Side-chain changes in a minibinder against a Rhodobacterales outer membrane protein

Target sequence: MRTLGRHGGLGRAAVFALAAAALPVQAQEARPERPDPQPHGAAEGQPRPSFPILIFDRARVLSQSEAGQALEARIDEARAALLAENEQIYADLEAEEQRIADERPQMSEQEFRTQAAAFDTRVTETRARQDEKAHEVQELYDNGIAEIEAEMNAVLTAVARDLGAFLVFERQQVYLMSGAIDISEIVIDRLDAGPEDAGPAGDAAPPEDADIPAPTQE

Starting binder: SKKEVEKILEKKAKKASAKYKSGELSFAQALKEVRKLAKEYKDQFGLDSPDNSYFFINLLNFVL

Predicted structure:
């Protein structure tokens, strides 16, 4: 008799159905035109553009930043290790079931039922343990994303302040926009620069100047 | 389409799970079905999909 605790995994966070969420939102890119950057009175001697509204592409920032790529690599490694562990564990269970079957003619009915019940318990306990490990890998991903997003939000705040913006939209929230207000590359570049923790300033590569992109969105 | 293939594989996995839990399939038979479904997924979507490595883990937990 199989265990009745077969939750089917359906009660656990959409793990089986984690196919990428369909995003039906499609936004048309308008040809970029840079708005004049003067949100309040004129700021004389200011060479920087001033954009009252900006947008960024969260998915692009996560996928193209070094932190996002490192997180994905770490999670892919953890998933591969868990897959290899599962394959070995379930191969061992398969071999145990085969041993019981091969020895069945030498067993009393009671001995067989005892070993079959012990095997079913081992399968159930193994599944529960491996499911817990899968949840732990998912938590590592979720926590890693939250950490990157906290950094991203700090960068967005700084960039918005530097550009005179009072509002930043996520790309998918926008039906139509000019590519001139897309700061995704700036955000990626600042995330990848990170806090300078490489020790004395003389050892770092020279900082790249003023990459304020005017990207065309496609 | 990916959604259409995934729906077909989900239906097959539900059938295998019911057969295993009813005792109609042995553990080895259920595991063989899981491996077959995982191979069908890999064959349809290639090895470079980030979902491939997790699909087999989730399928094992769902069926067994």
């Amino acid at each position: 008799m199989r265990t009745l605790g077969r939750h089917g995994g359906l009660g656990r966070a959409a793990v089986f159905a984690l196919a990428a969420a369909a995003l039906p939102v499609q936004a048309q890119e308008a040809r970029p035109e840079r708005p004049d950057p003067q949100p309040h009175g004129a700021a004389e001697g200011q060479p920087r553009p001033s954009f009252p509204i900006l947008i960024f592409d969260r998915a692009r920032v996560l996928s193209q930043s070094e932190a996002g790529q490192a997180l994905e690599a770490r999670i892919d490694e953890a998933r591969a290790a868990l897959l290899a562990e599962n394959e070995q564990i379930y191969a061992d269970l398969e071999a145990e079931e085969q041993r019981i079957a091969d020895e069945r003619p030498q067993m009393s009915e009671q001995e067989f039922r005892t070993q079959a019940a012990a095997f079913d318990t081992r399968v159930t306990e193994t599944r529960a343990r491996q499911d817990e490990k899968a949840h732990e890998v998912q938590e590592l991903y979720d926590n890693g994303i939250a950490e990157i997003e906290a950094e991203m939000n700090a960068v967005l705040t700084a960039v918005a302040r530097d550009l005179g913006a009072f509002l930043v939209f996520e790309r998918q929230q926008v039906y139509l926009m000019s590519g001139a207000i897309d700061i995704s590359e700036i955000v990626i570049d600042r995330l990848d620069a990170g806090p300078e923790d490489a020790g004395p300033a003389g050892d770092a590569a020279p900082p790249e100047d003023a990459d304020i992109p005017a990207p065309t969105q496609e | 389409s990916k959604k259409e293939v995934e729906k077909i594989l989900e239906k097959k996995a539900k059938k295998a799970s019911a057969k295993y839990k009813s005792g109609e399939l042995s553990f080895a038979q259920a595991l063989k079905e899981v491996r077959k479904l995982a191979k069908e997924y890999k064959d349809q979507f290639g090895l470079d999909s980030p979902d491939n490595s997790y699909f087999f883990i989730n399928l094992l937990n769902f069926v067994l």

The target was an outer membrane protein from Rhodobacterales, possibly a single domain of it. The site lay on its helices between Ile75 and Tyr141, a surface of mixed nonpolar, polar and charged residues. All structures and outcomes here were computed from models of the complex, and none was measured. The 64-residue starting binder, which the model could not place reliably on the target, was the first incumbent, the running best from which each variant was made.

The first variant changed binder Tyr20 to Lys in helix 1 and Leu31 to His in helix 2, neither of which had assignable contacts. It was predicted to bind far better and became the incumbent. His31 rested against target Tyr90 and hydrogen-bonded to Glu94, while Lys20 only grazed Val123. A ring able to donate a hydrogen bond plausibly suited this aromatic and acidic patch, though the changes were not tested separately.

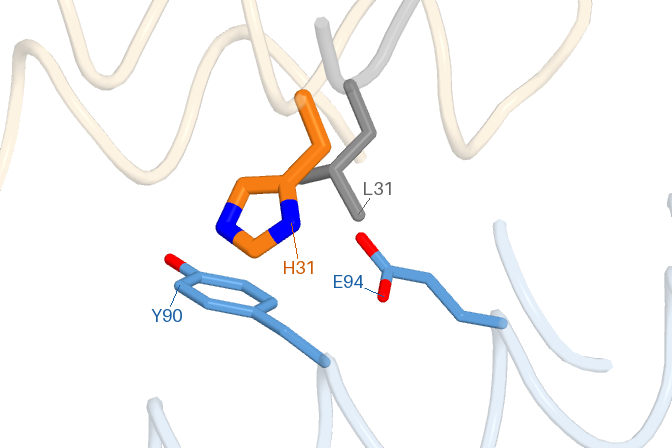
Leu31 to His beside target Tyr90 and Glu94, with the old side chain gray, the new one orange and target residues blue. Here and below, any dashes link polar atoms that lie close in one sampled model; the description keeps to bonds found in a majority of the models.

Next, binder His31 went to Phe and Pro50, in helix 3, to Trp. The histidine had engaged target Tyr90 and Glu94, and the proline had lain against Ile75 and Tyr141. By the model, binding was far less likely, and no dependable pose emerged. Phenylalanine cannot make the histidine's hydrogen bond and tryptophan may have been too bulky, so either could have been responsible.

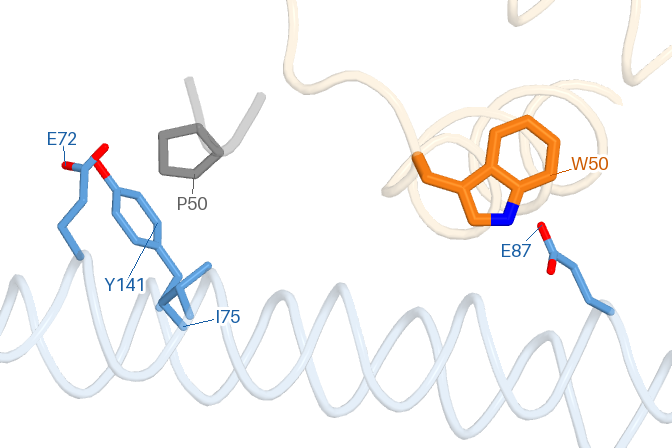
Pro50 to Trp, laid onto the incumbent's pose, with target Glu72, Ile75, Glu87 and Tyr141.

Binder Lys21 to Tyr was paired with Ala28 to Gly. Lys21 had no lasting partner, whereas Ala28, in helix 2, touched target Glu94 and hydrogen-bonded through its backbone to Glu97. The pair was expected to hurt. Gly28 kept only the backbone bond, Tyr21 brushed target Arg127, and in a shifted pose binder Val63 left target Tyr90. Removing the alanine's methyl group may have loosened both packing and helix.

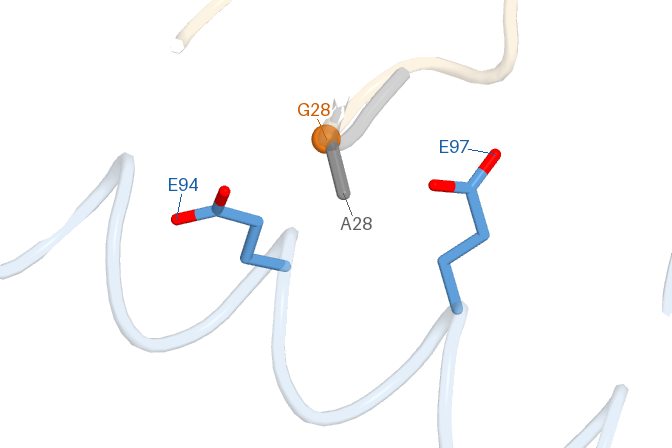
Ala28 to Gly near target Glu94 and Glu97, with the old binder laid onto the new pose.

Another variant changed binder Ser53 to Gln and the terminal Leu64 to Trp. Ser53 had met target Arg79, and Leu64 had nestled among Tyr90, Val123, Thr126, Arg127 and Gln130. Predicted binding was far worse. The model found no convincing placement, perhaps because an indole ring overfilled the leucine's space, although the longer glutamine could also have interfered.

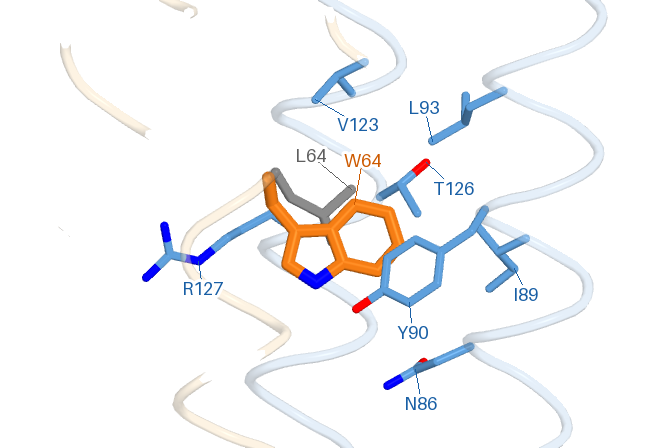
Leu64 to Trp amid target residues including Tyr90, Val123, Thr126 and Arg127.

Binder Gln29, which had no stable target contact, was changed to Val, and Leu60, which leaned on target Tyr90 from helix 3, to Ile. This variant was much less likely to bind, by the model, and its pose was uncertain. Both new side chains branch next to the backbone, which could have weakened the helices or spoiled the fit against Tyr90.

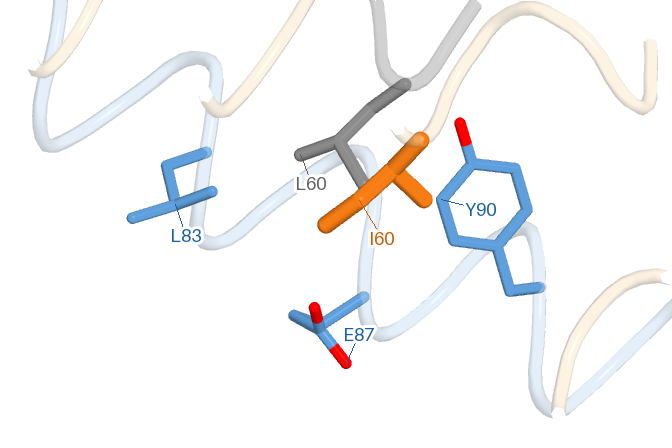
Leu60 to Ile with target Leu83, Glu87 and Tyr90.

Binder Ser53 to Glu and Leu60 to His altered the residues facing target Arg79 and Tyr90, respectively. Together they were expected to hurt badly. Glu53 formed a salt bridge with Arg79 but sat near the similarly charged target Asp76. His60 still met Tyr90, but the pose moved and binder Val63 lost that ring. Repulsion, or greater polarity at position 60, may have outweighed the salt bridge.

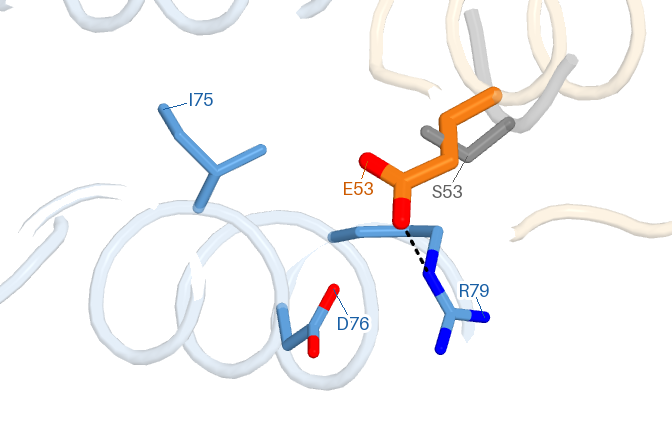
Ser53 to Glu with target Ile75, Asp76 and Arg79.

Then came binder Gln29 to Glu and Asn58 to Ile. Gln29 had no regular partner, and Asn58 only skimmed target Ala134. Predicted binding was essentially unchanged, and the incumbent stayed. Glu29 remained unengaged and Ile58 lightly touched target Asp131 and Ala134, while binder Phe27 gained contact with target Val123, and binder Phe62 with Arg127. Both changed positions seemed peripheral.

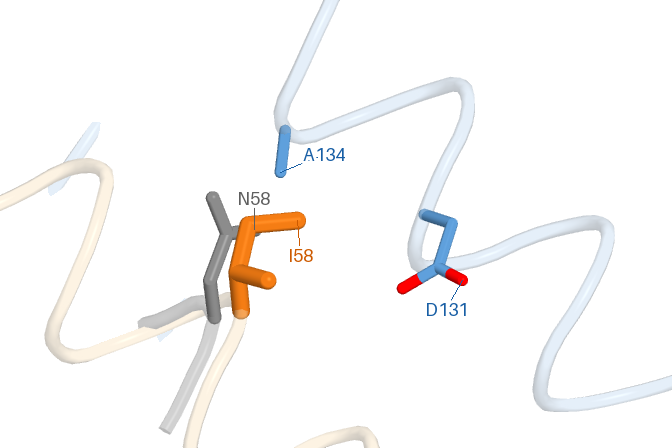
Asn58 to Ile beside target Asp131 and Ala134.

Binder Ala28, set against target Glu94 and Glu97, was changed to Leu, and Phe62, in faint contact with target Arg127, to Ile. The model made binding far less likely and gave no trustworthy pose. Leucine may have crowded the close approach of helix 2. Alongside the glycine variant, this suggested that alanine's size suited the spot, though both had companion changes.

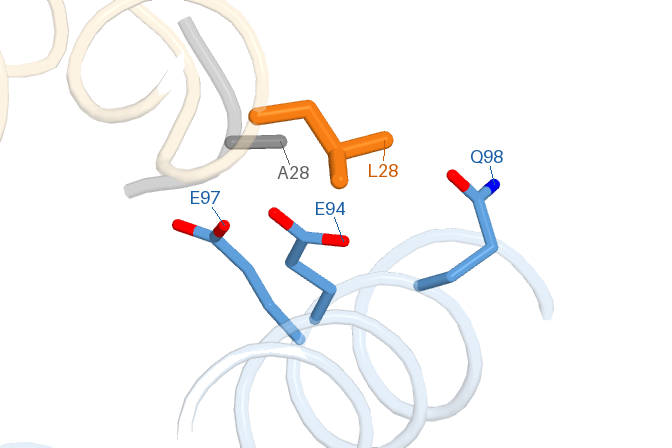
Ala28 to Leu with target Glu94, Glu97 and Gln98.

The next variant combined binder Tyr54 to Leu with Leu64 to Gln. Tyr54 had lain on target Ala134 and Gln138, and Leu64 between Tyr90 and the stretch from Val123 to Gln130. It was predicted to bind worse. Leu54 retained only Gln138 and Gln64 only Arg127, while binder His31 lost its bond to target Glu94 and Val63 its contact with Tyr90. New interactions elsewhere, including a salt bridge from binder Lys20 to target Asp120, apparently could not replace the lost packing.

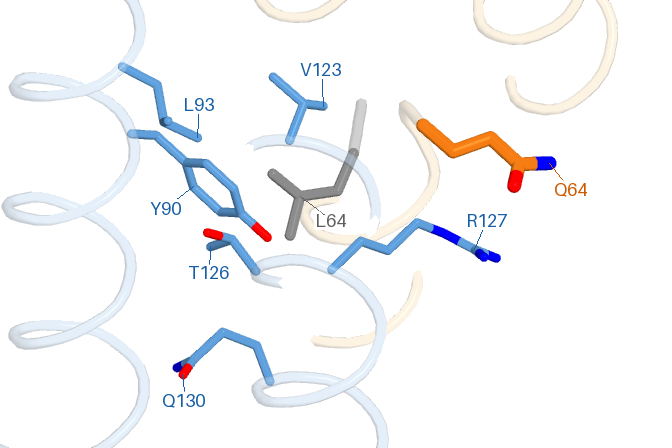
Leu64 to Gln with target Tyr90, Leu93, Val123, Thr126, Arg127 and Gln130.

Binder Pro50 to Leu was tried with Asn61 to Leu. Pro50 had touched target Ile75 and Tyr141, and Asn61 had a hydrogen bond to Tyr90 and a backbone one to Arg127. The changes were expected to help, and both entered the incumbent. Leu50 added target Glu72 and Asp76 to the proline's contacts, plus a backbone hydrogen bond to Arg79. Leu61 gave up the Tyr90 bond, kept Arg127 and settled against Gln130. Broader packing by residues well suited to a helix was a plausible reason.

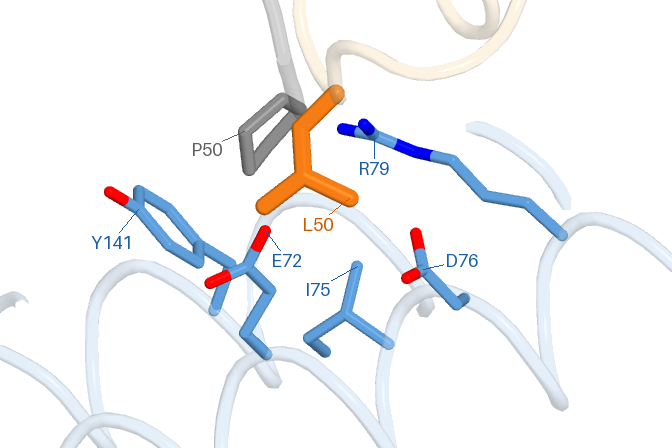
Pro50 to Leu with target Glu72, Ile75, Asp76, Arg79 and Tyr141.

On this incumbent, binder Leu50 went to Tyr and Leu60 to Val. Leu50 had covered the patch around target Ile75, and Leu60 now had a backbone hydrogen bond to Tyr90 as well as packing. Binding was less likely, by the model. Tyr50 kept Ile75 and Tyr141 and hydrogen-bonded to Gln138, but left Glu72, Asp76 and Arg79. Val60 touched Tyr90 without the bond, and binder Leu64 lost target Val123. The pose had shifted, possibly to accommodate either change in size.

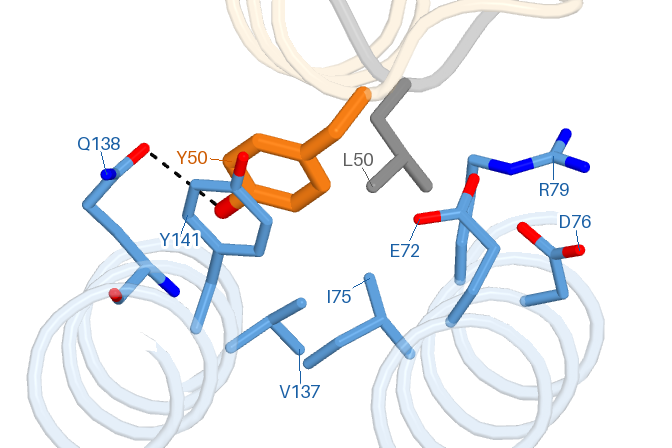
Leu50 to Tyr among target residues including Ile75, Arg79, Gln138 and Tyr141.

Binder Asp51, which just reached target Arg79, was changed to Ser, and Leu60, against target Tyr90, to Phe. The prediction was for far worse binding. Ser51 had no persistent contact, and Phe60 preserved both the packing and the backbone bond with Tyr90. The contacts did not explain so large a drop.

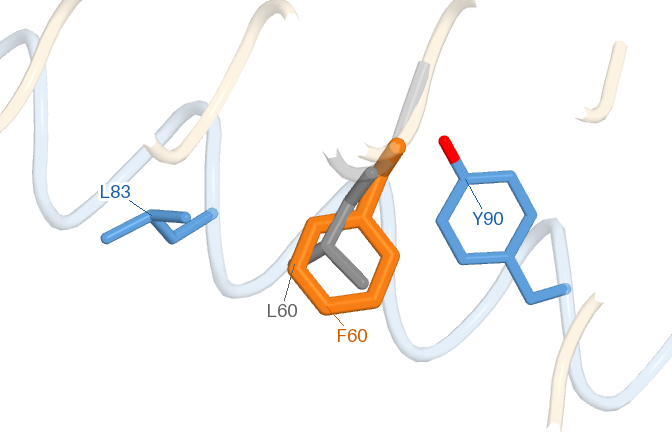
Leu60 to Phe beside target Leu83 and Tyr90.

Binder Leu60 to Phe, at target Tyr90, was also combined with Leu50 to Glu, at the Ile75 and Tyr141 patch. This pairing was expected to hurt. Phe60 again kept its Tyr90 interactions, but Glu50 disengaged, perhaps repelled by target Glu72 and Asp76. Phe60 was common to both setbacks and therefore suspect, though it was not tested alone.

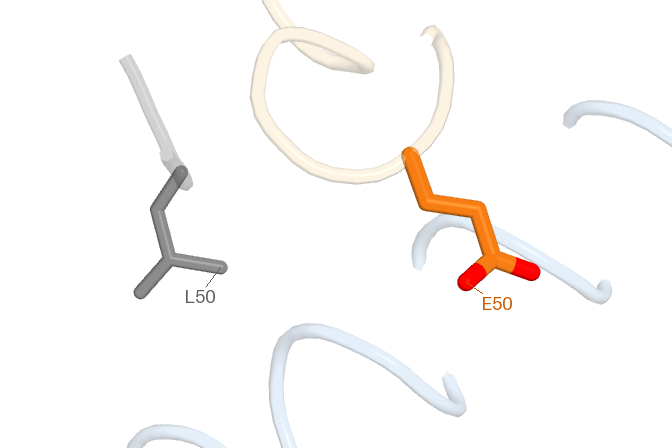
Leu50 to Glu, with the old binder laid onto the new pose and no target residue near enough to draw.

Within helix 3, binder Phe56 was changed to Leu and Leu61 to Val. Phe56 had rested on target Leu83, and Leu61 had engaged Arg127 and Gln130. The variant was predicted to bind much worse. In an altered pose, Leu56 lost Leu83, and Val61 touched Arg127 without the backbone bond or the Gln130 contact. The smaller side chains probably lacked the reach.

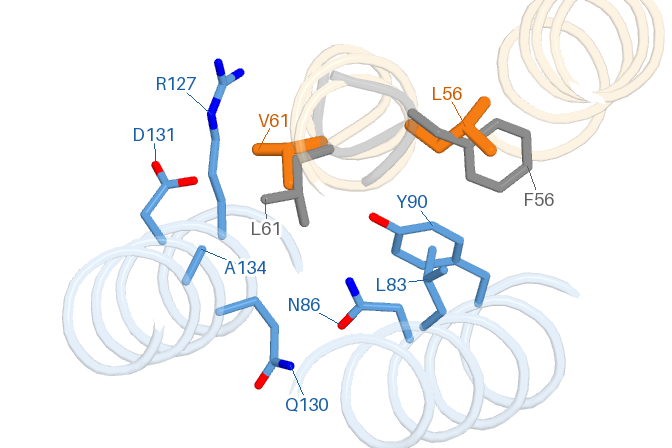
Leu61 to Val and Phe56 to Leu with target residues including Leu83, Tyr90, Arg127 and Gln130.

Binder Phe27 to Tyr came with Leu61 to Met. From helix 2, Phe27 had pressed against target Leu93, Glu94 and Phe119, with a backbone hydrogen bond to Glu97, while Leu61 adjoined Arg127 and Gln130. By the model, this variant was far less likely to bind, and it could not be placed reliably. Burying a hydroxyl among nonpolar residues might have been costly, but this variant alone could not separate the changes.

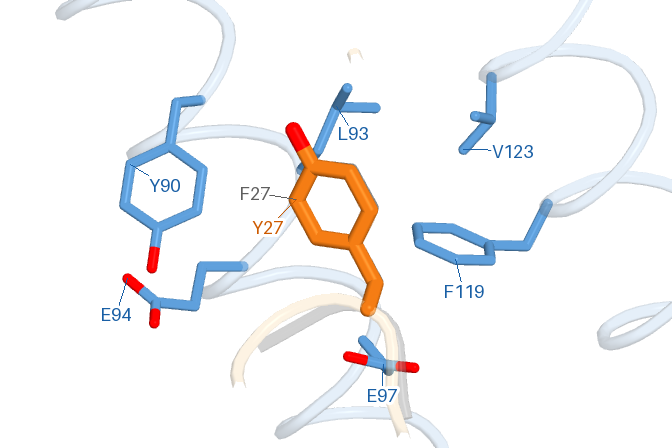
Phe27 to Tyr with target Tyr90, Leu93, Glu94, Glu97, Phe119 and Val123.

Binder Leu61 to Met was then paired with Tyr54 to Phe. In the incumbent, Tyr54 lay against target Arg79, and Leu61 by Arg127 and Gln130. The variant was predicted to bind better and became the incumbent. Met61 made backbone hydrogen bonds with target Tyr90 and Arg127 and stretched along Gln130 and Asp131. Phe54 merely grazed target Gln138, and binder Leu60 lost its backbone bond to Tyr90. Methionine's flexible reach may have helped, although Phe54 could share the credit. Its tolerance here pointed to Tyr27 as the likelier problem in the preceding variant.

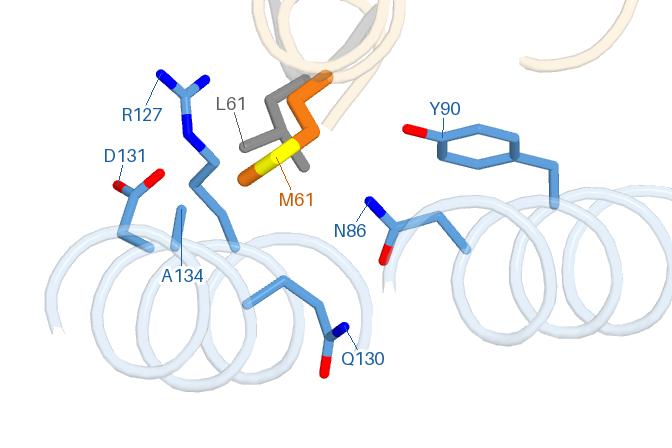
Leu61 to Met with target Asn86, Tyr90, Arg127, Gln130, Asp131 and Ala134.

That variant was the best overall, with a confidently modelled interface and far better predicted binding than the start. Its net changes were Tyr20 to Lys, Leu31 to His, Pro50 to Leu, Tyr54 to Phe and Asn61 to Met.

Final binder: SKKEVEKILEKKAKKASAKKKSGELSFAQAHKEVRKLAKEYKDQFGLDSLDNSFFFINLLMFVL

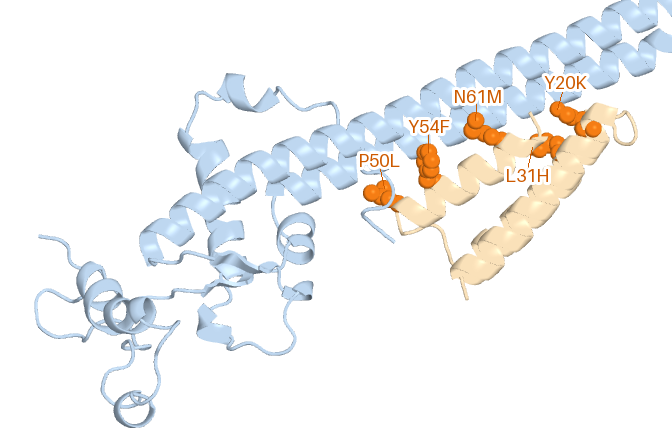
The whole final complex, with the target pale blue, the binder pale orange and side chains that differ from the start as orange spheres.

The predictions favored a binder that surrounded target Tyr90, here with Phe27, His31, Leu60, Val63 and Leu64. In helix 2 they favored a nonpolar ring at position 27 against target Leu93, Phe119 and Val123, a compact alanine at 28, and polar partners for target Glu94, supplied by a hydrogen bond from His31 and a salt bridge from Arg35. From helix 3 onward they favored nonpolar side chains with enough reach: leucine at 50 for target Ile75 and Tyr141, Phe56 and Ile57 for target Leu83, methionine or leucine at 61 for target Gln130, and leucine at both 60 and 64.

Because changes came in pairs, the cautions were inferences. The predictions disfavored variants with added polarity at binder positions 27, 60 or 64, acids at 50 or 53 near target Asp76, large rings at 50, 60 or 64, smaller side chains at 56 and 61, or branching next to the backbone at 60. They also disfavored those that replaced Ala28 or gave up the hydrogen bond from His31.